Side-chain edits in a minibinder against McjB

The target was McjB, the microcin J25-processing protein of Escherichia coli: MIRYCLTSYREDLVILDIINDSFSIVPDAGSLLKERDKLLKEFPQLSYFFDSEYHIGSVSRNSDTSFLEERWFLPEPDKTLYKCSLFKRFILLLKVFYYSWNIEKKGMAWIFISNKKENRLYSLNEEHLIRKEISNLSIIFHLNIFKSDCLTYSYALKRILNSRNIDAHLVIGVRTQPFYSHSWVEVGGQVINDAPNMRDKLSVIAEI

The starting binder had 63 residues: RSKEYRFLFTINNPRDPEKITLTIEVKNEKGEMVEKVIKGPDEARKIDVNYFTPYVEELIKRL

Predicted complex (target, then binder):
Amino acid sequence: MIRYCLTSYREDLVILDIINDSFSIVPDAGSLLKERDKLLKEFPQLSYFFDSEYHIGSVSRNSDTSFLEERWFLPEPDKTLYKCSLFKRFILLLKVFYYSWNIEKKGMAWIFISNKKENRLYSLNEEHLIRKEISNLSIIFHLNIFKSDCLTYSYALKRILNSRNIDAHLVIGVRTQPFYSHSWVEVGGQVINDAPNMRDKLSVIAEI
Amino acid sequence: RSKEYRFLFTINNPRDPEKITLTIEVKNEKGEMVEKVIKGPDEARKIDVNYFTPYVEELIKRL
């Protein structure tokens, strides 16, 4: 199992420890992200990160931080698309409780372990279905008794869309100066539950 | 950095505002730990490595 995910933002190297659910930032190491031998020569204290299985993410396409929104809000439901029976609402609520509880108790490691199946059979043009599921999930998240955040919402959305044979990916992005981590969902390379330019603002440290 | 120190900032429990901590580790050229600082939740939630630049410079002066 992958334990460490690495990326860089500007001059900083960022490391996610999936097991400890922690972020480490190494100033002045960002340019050495893909040069392991040179990185370990200059920063030998980092050698233990490479003793475990690791992943190197992608770097932000544009480091313009002037437009970054630092507060997460629930995606707005489209009331014209909201058609959900009380039974389906109840089942969705139970799923949200299940994901929220496991993320709260088991942390980031549970997300990586529980994501064992990847659906390859999907329809390319499911925009209406995606918008419907976002609307339903956003409404249900008002009833969530567990801590609601972008990670929990985005993971729930990914799992729901995967169950509908949509190849949805959970993406975790980071920045520094100041530090900020955020999660969203992509389908077909497009962000579906957040601003469309997230990869311009944040470096991707993990994608599931 | 113009000094021969290496910094490692670690953000623990990043999604729990009551348990989040920031650990700052400073090592010299020889890899020896010269300083380790742990900041509690009140300071850790306002993480900005650039805001710690004056603090880092003051630490180096004491070392």

The binder's first strand paired with a target strand, making backbone hydrogen bonds to McjB's F23 and I25. Binder residues 47 to 50 met the target loop carrying Q177, P178 and F179, and other contacts reached the target's D21, F43 and Q45. All structures and binding outcomes here were computed, and none was measured.

The first variant was T10→V, at a binder strand threonine that hydrogen-bonded to target S24. It scored slightly below the start, which remained the incumbent. Valine only brushed target S22, F23 and S24; it has threonine's shape without the hydroxyl, so the lost bond probably explains the dip.

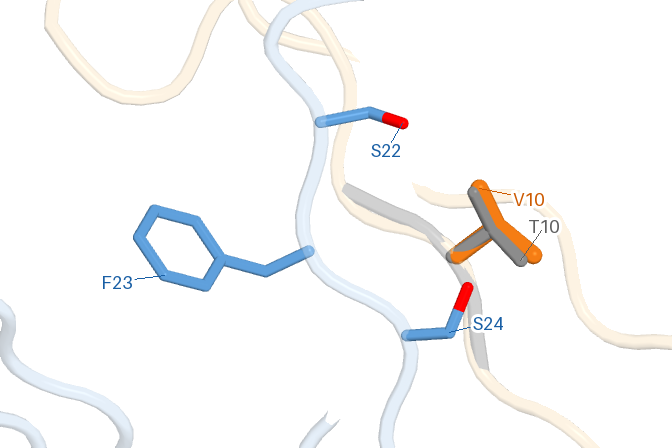
T10→V beside target S22, F23 and S24, with the old side chain gray, the new one orange and target residues blue. Only one of the repeated predictions is pictured each time, with dashes for its possible hydrogen bonds; the description keeps to bonds found in a majority of the models.

K27→F replaced a lysine on the binder's second strand that rested against target Q45. Predicted binding strengthened, making this the incumbent. Phenylalanine met the same glutamine, perhaps offering a flatter, less mobile surface with no charge to desolvate.

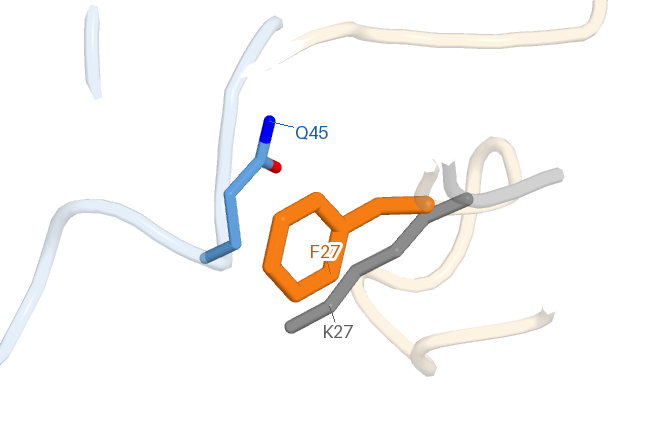
K27→F with target Q45.

F52→Y changed a residue in the binder's second helix that had no consistent target contact. It scored about level and was not kept. Tyrosine reached target I25 while binder V49 lost that contact, possibly an even trade.

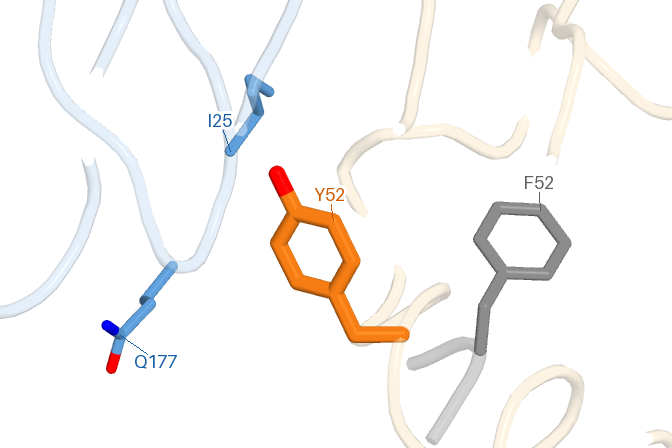
F52→Y with target I25 and Q177.

In the paired strand, F9→L edited a residue that bonded to the backbone of target I25 and leaned on target P27. Predicted binding was essentially unchanged, and the incumbent stayed. Leucine preserved both interactions, suggesting that the ring was dispensable.

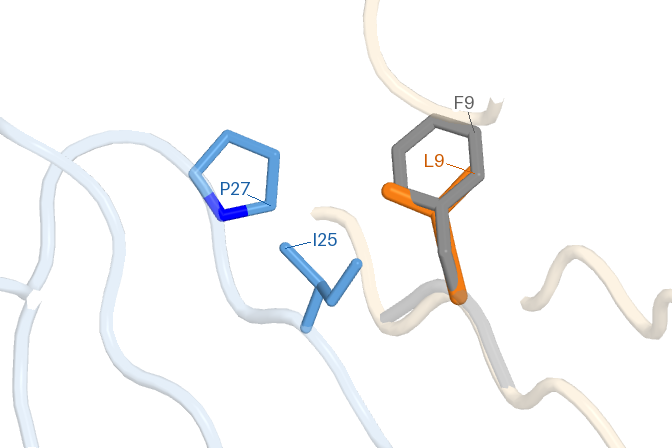
F9→L with target I25 and P27.

G31→N added a side chain where a binder loop grazed target P44 and Q45. This variant scored slightly below the incumbent, although asparagine packed against both and hydrogen-bonded to the Q45 backbone. Those gains do not explain the result; losing glycine's flexibility, or the salt bridge from binder R6 to target E42, may have outweighed them.

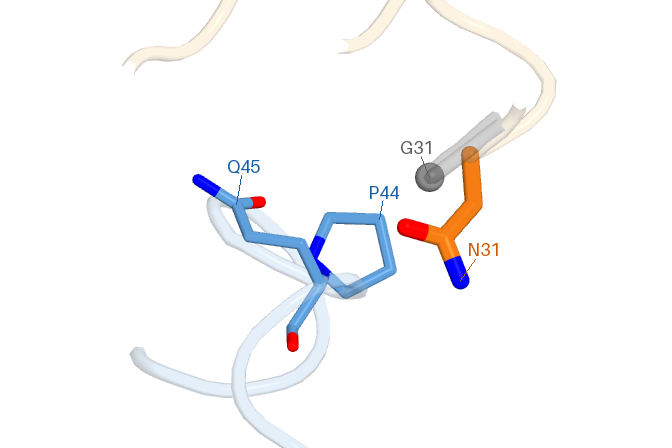
G31→N with target P44 and Q45.

F27→N/G31→Y changed both the ring lying on target Q45 and the glycine near target P44. The pair was predicted to bind far worse and was dropped. Neither new residue held a target contact. Lost packing at binder position 27 plausibly contributed, but its cost could not be separated from that of a bulky tyrosine in the loop.

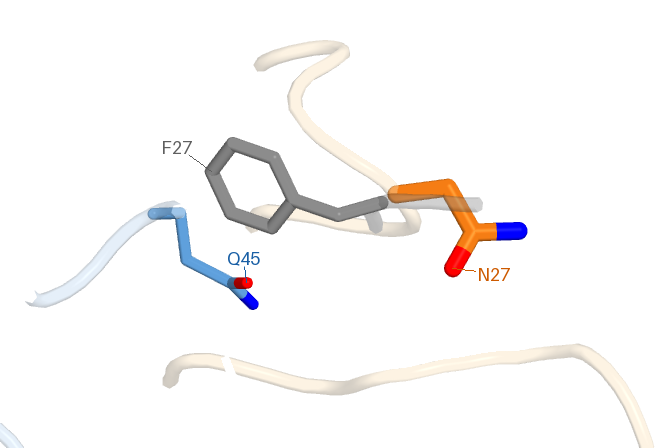
F27→N with target Q45.

K30→L altered a binder loop lysine that only skimmed target P44. It scored much like the incumbent and was left behind. Leucine was just as peripheral, so its hydrophobic surface probably had little to cover.

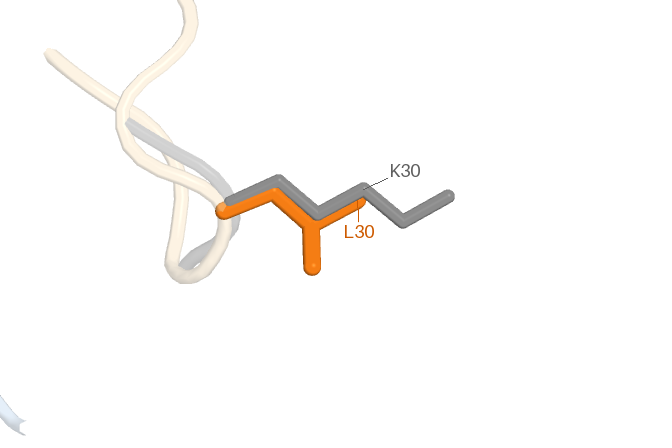
K30→L, with no target residue near enough to draw.

R15→W replaced a binder loop arginine that formed salt bridges with target D21 and D149 and touched target L151. It was predicted to weaken binding, so arginine stayed. Tryptophan hydrogen-bonded to target D21 and packed against the target's F23, M108, C150, L151, I172 and H182. Apparently that broad contact could not make up for removing a positive charge beside two carboxylates.

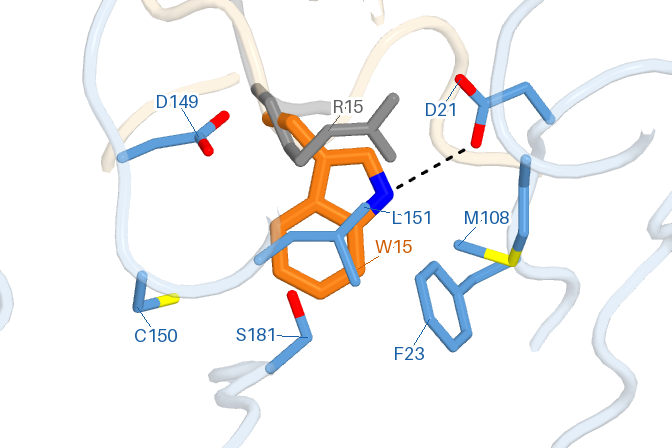
R15→W with target D21, F23, M108, D149, C150, L151 and S181.

Where the binder's first helix ended, V49→R/N50→D replaced residues touching target I25 and Q177, respectively. The prediction hardly moved, and neither edit was retained. Arginine formed salt bridges with target E11 and D12 and lay along target T176 to P178, while aspartate made no lasting contact. Gains and losses may have cancelled.

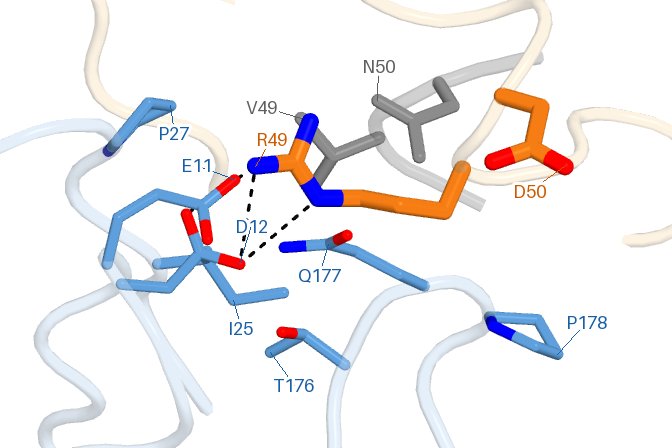
V49→R/N50→D with target E11, D12, I25, P27, T176, Q177 and P178.

Next came I11→W/D48→Q. The binder's strand isoleucine had paired with the backbone of target F23 and touched target F179, while its helix aspartate lay against target Q177 and P178. This variant scored above the incumbent and replaced it. Tryptophan kept the strand bond and spanned target I25 and F179, and glutamine packed against F179 and made a backbone bond with it. Binder Y51 and F52 also gained contacts. The large ring may have filled the space between the target's strand and loop, though this variant alone could not apportion credit.

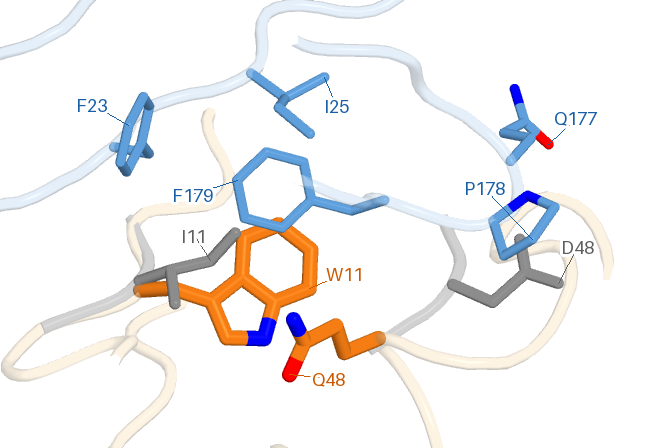
I11→W/D48→Q with target F23, I25, Q177, P178 and F179.

F7→V/W11→I shrank two binder strand residues, one lying on target P27 and the other across target I25 and F179. Predicted binding weakened, and the incumbent held. Valine scarcely reached the target, isoleucine no longer packed on I25, and binder Q48 lost its hold on F179. Either reduction in size could have been responsible.

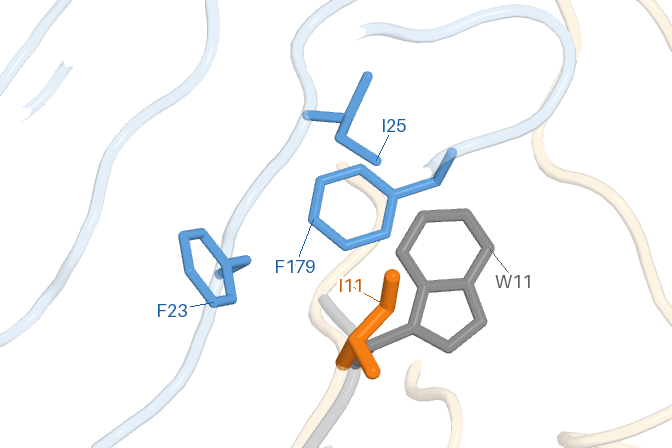
W11→I with target F23, I25 and F179.

W11→I was then made alone, removing the ring from target I25 and F179. It too scored below the incumbent, isolating a contribution from tryptophan. Isoleucine still touched both target residues here, but binder Q48 again lost its packing and backbone bond with F179. The larger side chain probably helped seat that loop against the binder's helix.

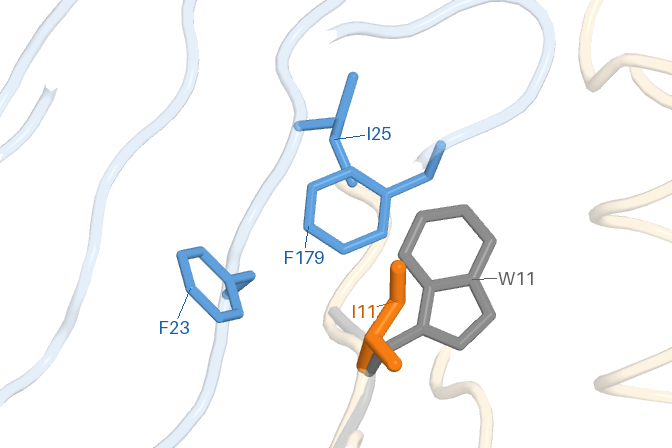
The single edit W11→I with target F23, I25 and F179.

G31→Q/Q48→D replaced the loop glycine near target P44 and Q45 along with the helix glutamine holding target F179. The result fell far below the incumbent. The new Q31 touched target P44 and bonded to the backbone of target E42, but D48 packed only on target P178, and binder W11 lost F179. Disruption around F179 was a likely cause, although replacing the glycine may also have hurt.

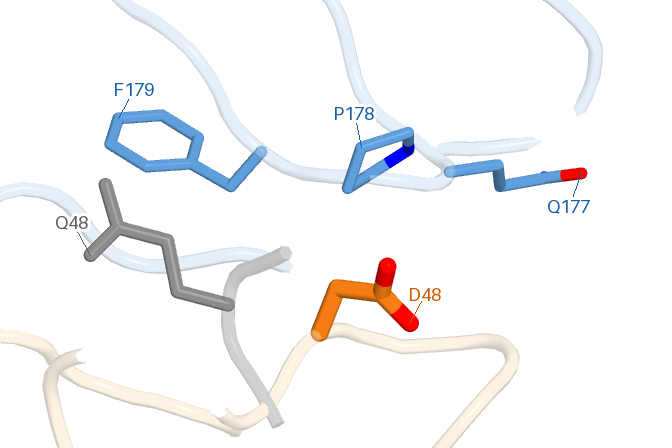
Q48→D with target Q177, P178 and F179.

F7→V/F9→L trimmed two binder strand rings that both rested on target P27. It was predicted to bind slightly better and became the incumbent. Leucine kept the P27 contact and the backbone bond to target I25, valine made only glancing contact, and binder F52 gained target T176. The contacts offered no clear reason for the small gain.

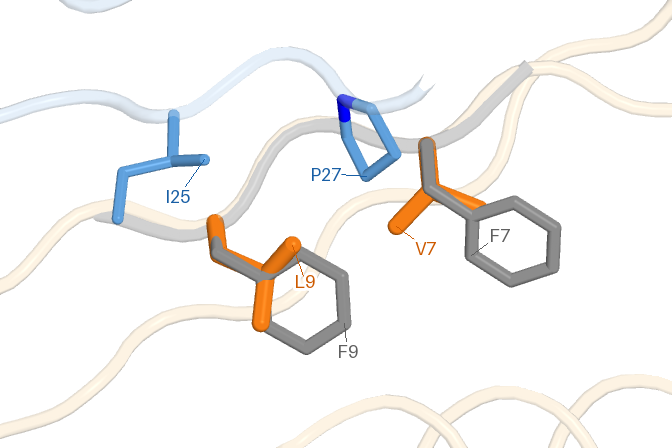
F7→V/F9→L with target I25 and P27.

On this background, W11→I again replaced the tryptophan spanning target I25 and F179. The variant was predicted to bind worse and was discarded. Isoleucine retained F179 but not I25, and binder Q48 once more lost its backbone bond to the target loop, consistent with tryptophan supporting that arrangement.

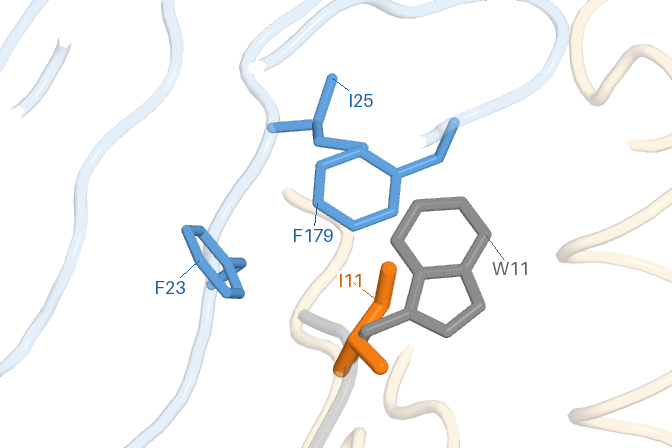
W11→I in the V7/L9 binder, with target F23, I25 and F179.

The best design overall carried F7→V/F9→L/I11→W/K27→F/D48→Q. It scored far above the start, and its interface was predicted with confidence.

Its sequence was: RSKEYRVLLTWNNPRDPEKITLTIEVFNEKGEMVEKVIKGPDEARKIQVNYFTPYVEELIKRL

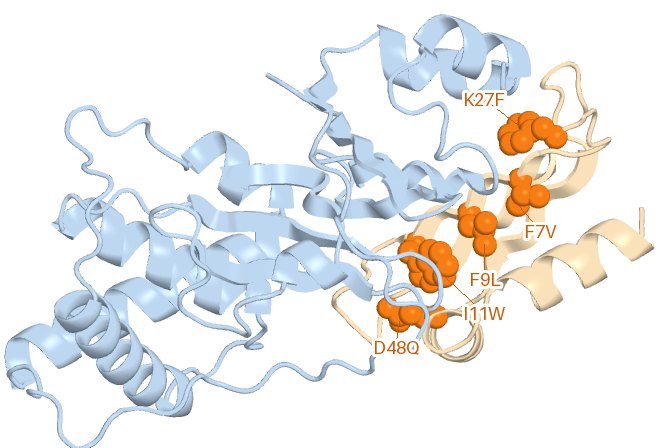
The final complex, with the target pale blue, the binder pale orange and side chains that differ from the start as orange spheres.

The predictions favored a binder that paired its strand with target F23 and I25 while also holding the F179 loop. Tryptophan at binder position 11 had the clearest support, with glutamine at 48 its likely partner, though position 48 was never edited alone. Elsewhere on the binder, they favored a hydroxyl at 10 for target S24, arginine at 15 for target D21 and D149, and phenylalanine at 27 against target Q45. Smaller hydrophobic residues sufficed at 7 and 9. They argued against shrinking binder W11, trading the charge of R15 for bulk, or replacing G31, since every variant with a side chain there scored lower, even when it added contacts.